Binder variants against the Mss4-like protein

The target was a yeast Mss4-like protein.

Target sequence: MPIKSYSDLGGKWPTGIVRCPFDSCNTRIIALTPQLASTEVLLENAPSMAAQGKSFLQVNDVWDFDNVGVSRTAPDLEKSEAVGQLSKVERLLICGECDKGPIGFAGYVNAQDSDVKNLRYYLSCDTVKYDV

Starting minibinder sequence: NPVNYPYAAYQILKELFQLLFKGSKDPEMKLDAAVILSDVRKKLGKMSRKQQKEALKLVEDVAKEVEGHPEKVKDPEFKRNFLSKVLKIFAQFN

All structures described here were computed models of the binder with its target, and all binding outcomes were predicted from them rather than measured.

The first mutant, K30H, had far lower predicted affinity than the starting design, which remained the parent sequence. K30, on the binder's second helix, had formed a salt bridge with target D61, rested against D61 and W63, and hydrogen-bonded to W63 through its own backbone. With histidine there, the binder could not be placed reliably on the target. Histidine is shorter than lysine and mostly uncharged, so it probably could not replace the ion pair.

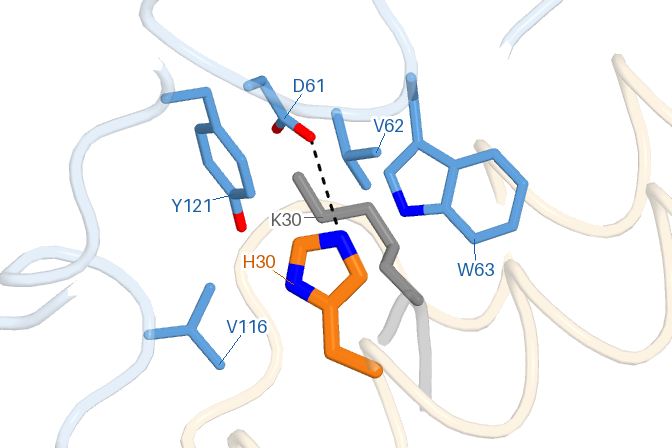
The K30H swap near target D61, V62, W63, V116 and Y121, with the old side chain in gray, the new one in orange and target residues in blue. Dashes in these pictures mark polar contacts in a single prediction; a bond that most other predictions lack is treated as absent in the text.

A34Y, one turn along the same helix, lowered predicted affinity sharply. The alanine had fitted against target V62, W63 and V70. Tyrosine kept V62 and W63 and added a hydrogen bond to the target backbone at V68, but neither it nor binder V35 touched V70, and binder K14 lost its hydrogen bond to target N67. The ring was likely too large for a spot that suited a methyl group.

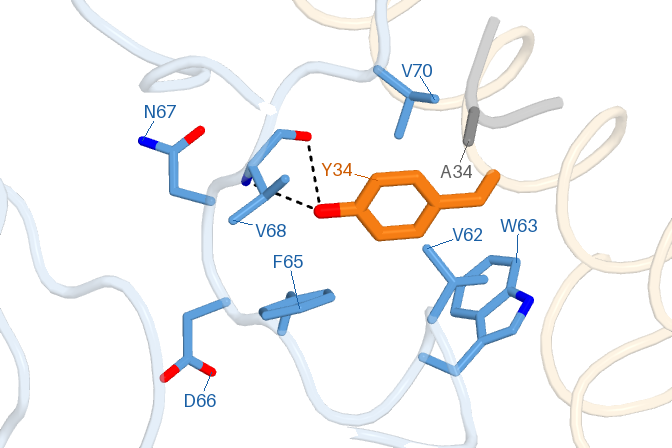
A34Y among target V62, W63, F65, D66, N67, V68 and V70.

With P27I, predicted affinity was lower. The proline, early in the second helix, had lain against V116 and K117 on a target helix. Isoleucine touched both and also reached target L119, while binder L31 lost its own contact with L119 and the backbone of binder G23 gained a hydrogen bond to target D61. The larger side chain may have displaced L31 from a more useful contact.

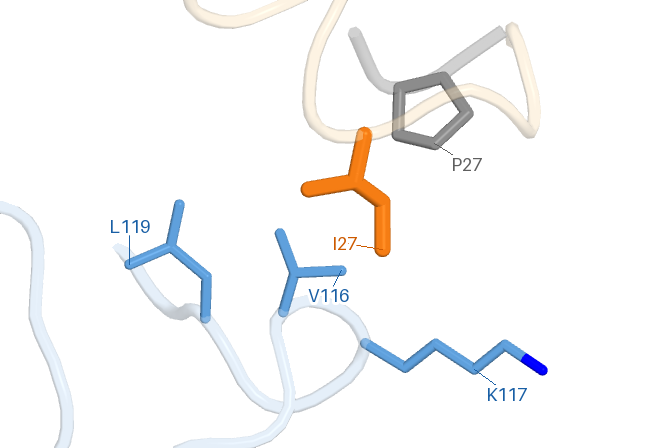
P27I beside target V116, K117 and L119.

The A33W mutant showed a large drop in predicted affinity. A33, on the second helix, had only grazed target W63, yet tryptophan in its place left no dependable model of the complex. A plausible reading is that the bulky indole crowded the space that W63 needed against the binder.

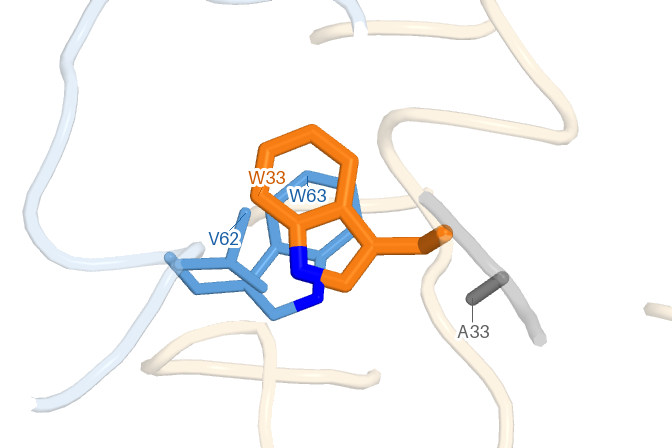
A33W overlaid on the parent's pose, with target V62 and W63.

Predicted affinity was much lower for K30Y, and the way this mutant sat on the target was uncertain. Tyrosine offers a ring that could in principle lie against target W63, but it has no positive charge to pair with target D61. Together with K30H, this suggested that the position depended on lysine's charge and slender, flexible reach.

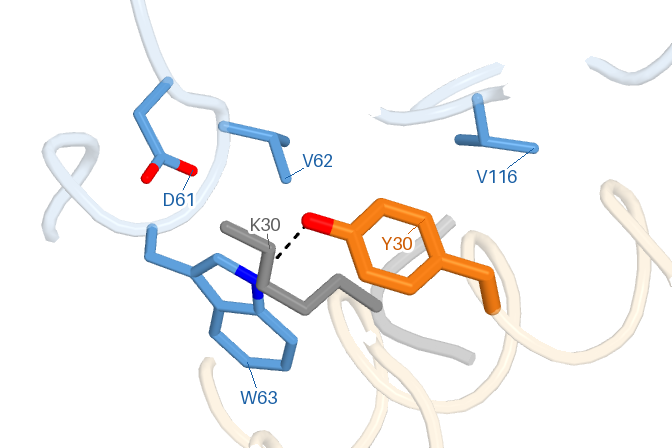
K30Y near target D61, V62, W63 and V116.

D39P brought predicted affinity far below that of the parent sequence. Binder D39 had made a salt bridge from the second helix to target R72, and the mutant gave no trustworthy bound arrangement. Proline removes the charge and also lacks the backbone NH that a helix needs for its hydrogen bonds, so either effect could have been responsible.

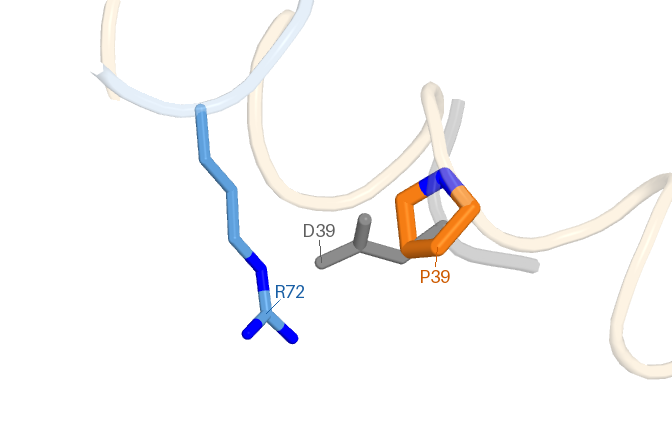
D39P overlaid on the parent's pose, with target R72.

Y7L, on the first helix, raised predicted affinity, and this mutant became the parent sequence. Tyrosine had made only glancing contact with target E97, whereas leucine settled against it. Elsewhere, binder Y10 gained a hydrogen bond to target N67, binder Q18 gained one to the backbone of target D66, and binder S38 came to rest against target V70. Removing the rigid ring may have let both helices sit more closely on the target's loops.

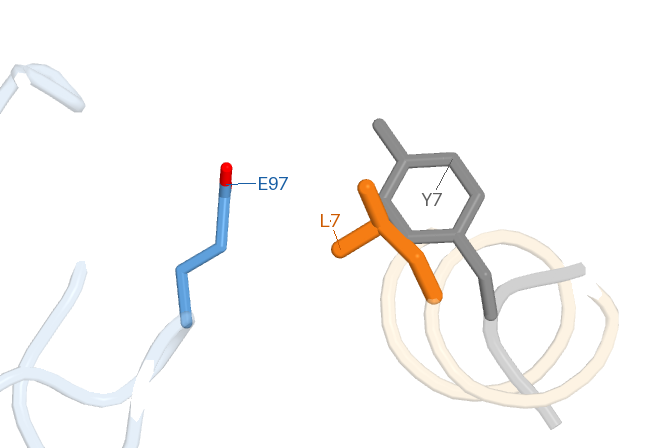
Y7L next to target E97.

The F17I swap gave far lower predicted affinity. F17, on the first helix, had been one of the binder side chains surrounding target W63. Isoleucine still touched W63, but binder F21 no longer did. Binder Q18 also lost its hydrogen bond to the backbone of target D66, and binder D39 its packing against target R72. A shorter, branched side chain probably supported the tryptophan less well than a flat phenyl ring.

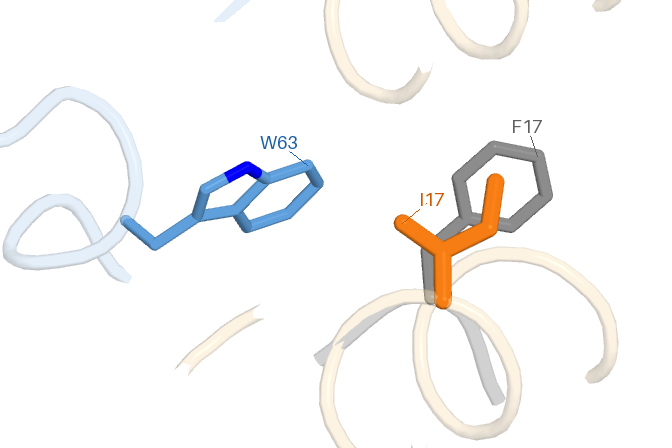
F17I against target W63.

For K14D, predicted affinity fell steeply. In the parent sequence, this first-helix lysine hydrogen-bonded to the backbone of target D66 and leaned on target N67. No convincing complex emerged with aspartate. Its negative charge was probably unwelcome near the target's acidic D66 and E97, and its side chain cannot ordinarily donate a hydrogen bond.

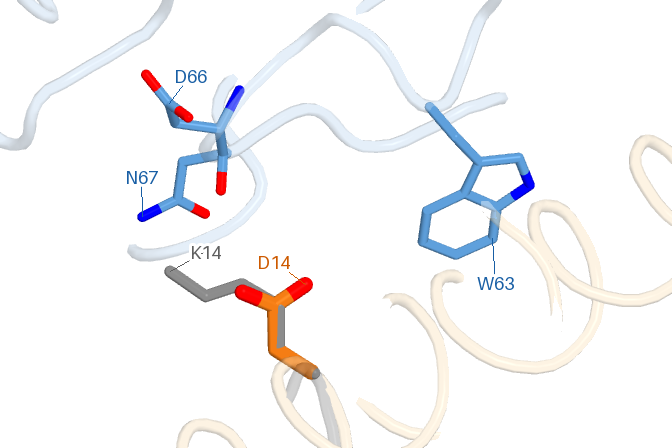
K14D overlaid on the parent's pose, with target W63, D66 and N67.

F17H left predicted affinity much lower than in the parent sequence. Histidine stayed in contact with target W63, and only the packing of binder D39 against target R72 disappeared, so the contacts explained little of the drop. The smaller, more polar ring may have been a poorer partner for the tryptophan.

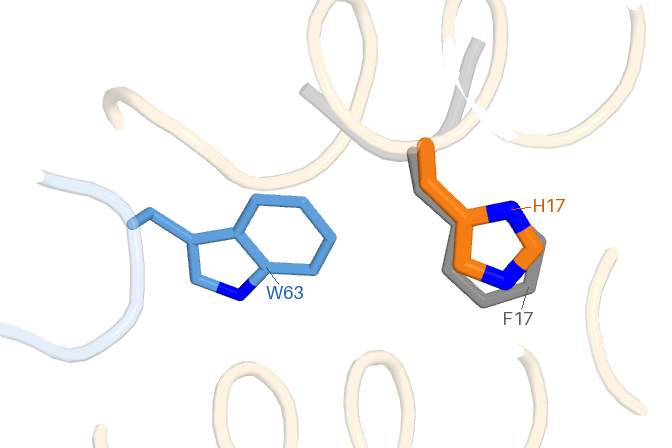
F17H against target W63.

Proline at the same position, F17P, lowered predicted affinity, though less severely. It too touched target W63. Binder Q18 and R41 gained hydrogen bonds to the target backbone at F65 and V68, respectively, but binder L7 came away from target E97, and binder Y10 lost both its packing and its hydrogen bond with target G96. This hinted at a shifted first helix, although the contacts did not show why proline cost less than isoleucine or histidine. None of these replacements matched phenylalanine, so simply touching W63 was apparently not enough.

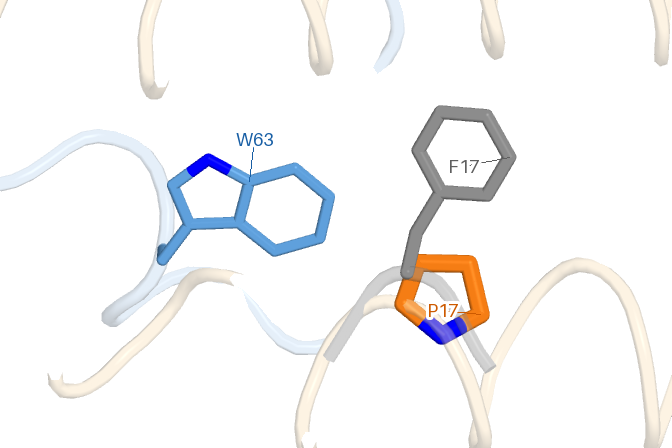
F17P against target W63.

R49K left predicted affinity about the same and was not carried forward. Neither arginine nor lysine at this position on the binder's third helix made a lasting contact with the target. Little change would be expected from a swap that preserves charge away from the interface.

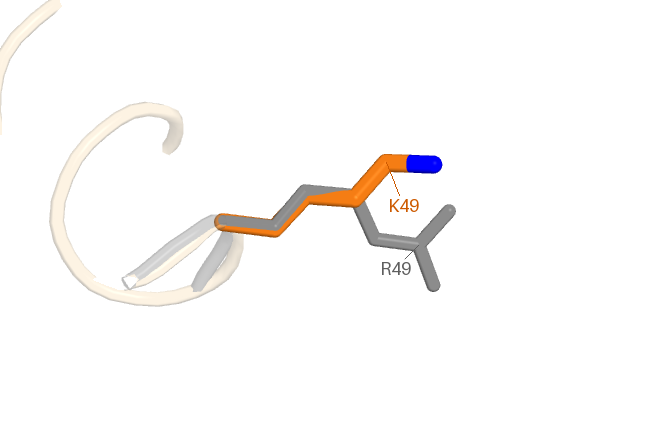
R49K, with the parent binder overlaid on the mutant's pose and no target residue near enough to draw.

The L7F mutant had lower predicted affinity than the parent sequence. Phenylalanine still lay against target E97, but binder Q11 lost its hydrogen bond to E97, and binder Q18 lost the bond to the backbone of target D66 that had appeared with leucine. Since tyrosine had also fared worse than leucine, an aromatic ring seemed a poor fit here.

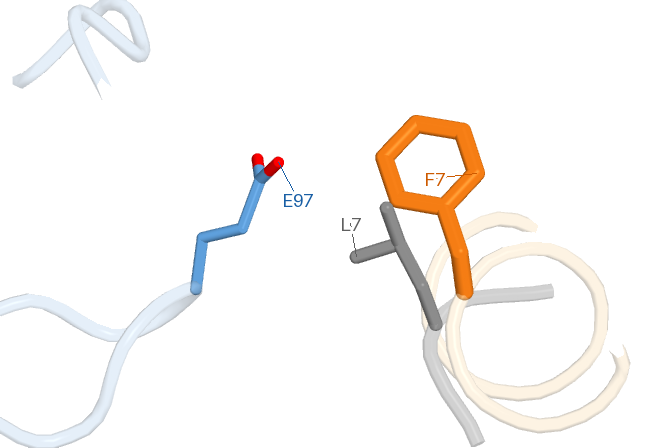
L7F next to target E97.

With S38T, predicted affinity was higher, and the swap joined Y7L in the parent sequence. Like serine, threonine on this part of the second helix touched target G69 and V70 and hydrogen-bonded to the V70 backbone. The only contact change was that binder D39 stopped packing against target R72, which did not account for the gain. The added methyl group may have filled the space beside the target loop more snugly while preserving the hydrogen bond.

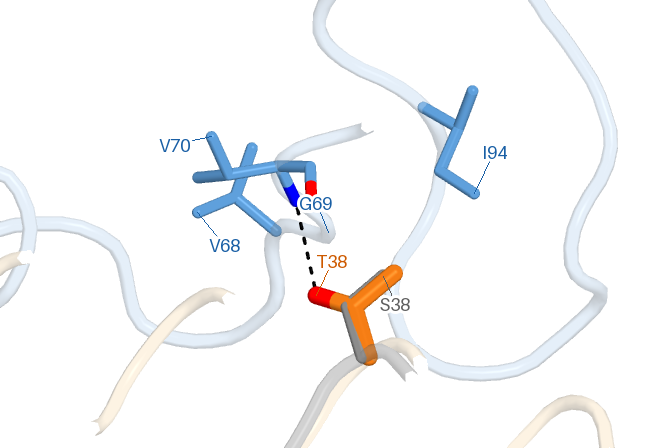
S38T near target V68, G69, V70 and I94.

K14N increased predicted affinity and was kept in the parent sequence alongside Y7L/S38T. By this point the lysine hydrogen-bonded to both target N67 and the backbone of target D66. Asparagine retained those bonds without the packing against N67. Binder Q18 gained a hydrogen bond to the backbone of target F65, while binder Q11 lost its bond to target E97. Set beside K14D, the result suggested that the position needed a hydrogen-bond donor rather than a positive charge, since asparagine resembles aspartate in size but carries a neutral amide.

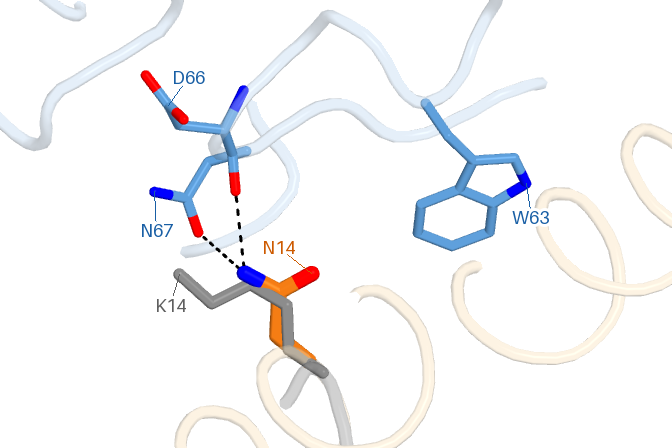
K14N near target W63, D66 and N67.

P27A made no appreciable difference to predicted affinity, so the parent sequence kept its proline. Alanine touched target V116 and K117 just as proline had. Given the decline with isoleucine, compactness seemed to matter more here than the proline ring itself.

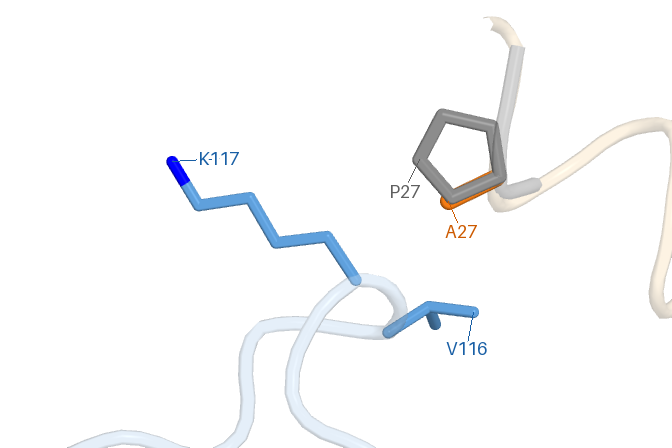
P27A beside target V116 and K117.

R41P led to a large loss of predicted affinity. Binder R41 had reached from the second helix to hydrogen-bond with the backbone of target E97, and the mutant could not be positioned with any certainty. Proline cannot supply that bond and, as at binder position 39, may have distorted the helix that carried much of the interface.

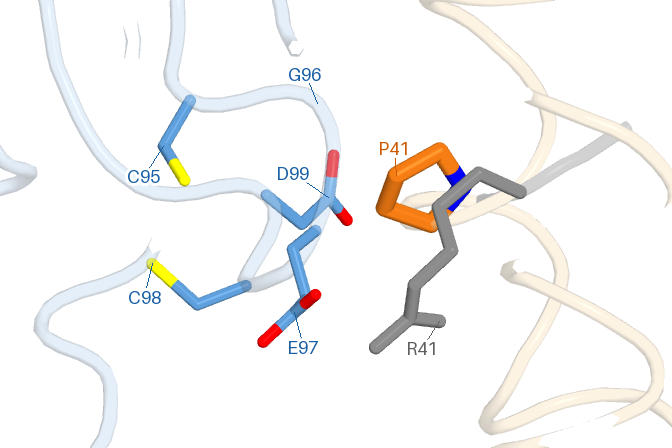
R41P overlaid on the parent's pose, with target C95, G96, E97, C98 and D99.

With L7R, predicted affinity was essentially unchanged, and leucine stayed. Arginine lay against target E97 and also formed a salt bridge with it. Its flexible carbon stem may have stood in for leucine in a way that the aromatic rings could not, while the ion pair perhaps only repaid the cost of taking both charges partly out of water.

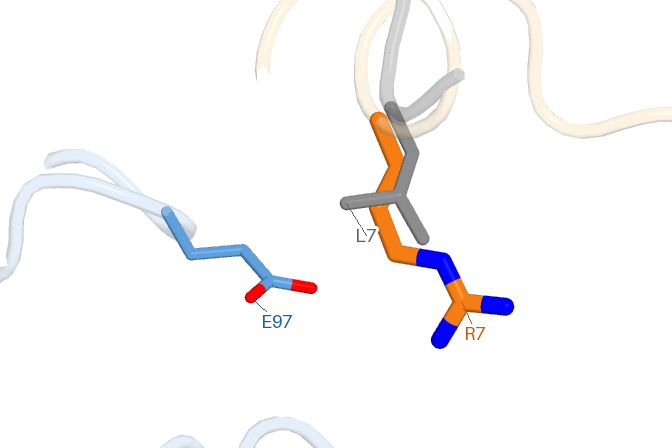
L7R next to target E97.

The best design overall was Y7L/K14N/S38T. Its predicted affinity was far higher than that of the starting design, and its interface was modeled with confidence.

Final sequence: NPVNYPLAAYQILNELFQLLFKGSKDPEMKLDAAVILTDVRKKLGKMSRKQQKEALKLVEDVAKEVEGHPEKVKDPEFKRNFLSKVLKIFAQFN

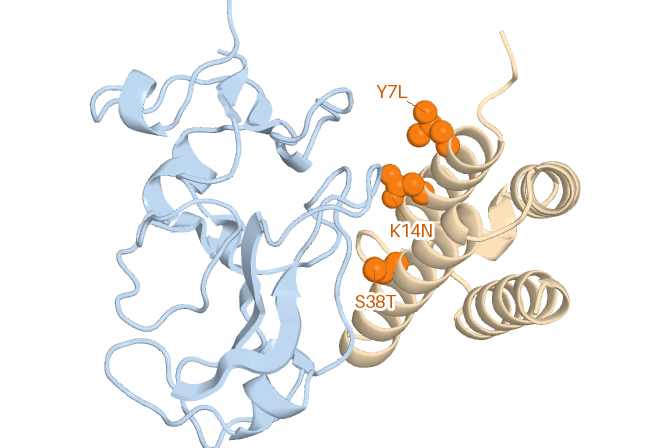
The whole final complex, with the target in pale blue, the binder in pale orange and the Y7L/K14N/S38T side chains as orange spheres.

The predictions favored a binder that enclosed target W63, using F17, Q18, F21 and K22 from the first helix and adjoining loop, and K30, A34 and L37 from the second helix. Among the residues tried, this meant phenylalanine at binder position 17, lysine at 30 to pair with target D61, and small alanines at 33 and 34. Along the target loop from F65 to V70, they favored neutral hydrogen-bonding side chains, namely asparagine at 14 and threonine at 38, accompanied by binder Y10 and Q18. Binder position 7 did best with non-aromatic leucine or arginine against target E97, and position 27 with compact proline or alanine against target V116 and K117. The best model also retained nonpolar packing by binder L31 and V35, the salt bridge from binder D39 to target R72, and the hydrogen bond from binder R41 to the backbone of target E97. The predictions argued against rings at binder positions 7 and 30, added bulk at 27, 33 and 34, a negative charge at 14, and proline within the helices at 17, 39 and 41.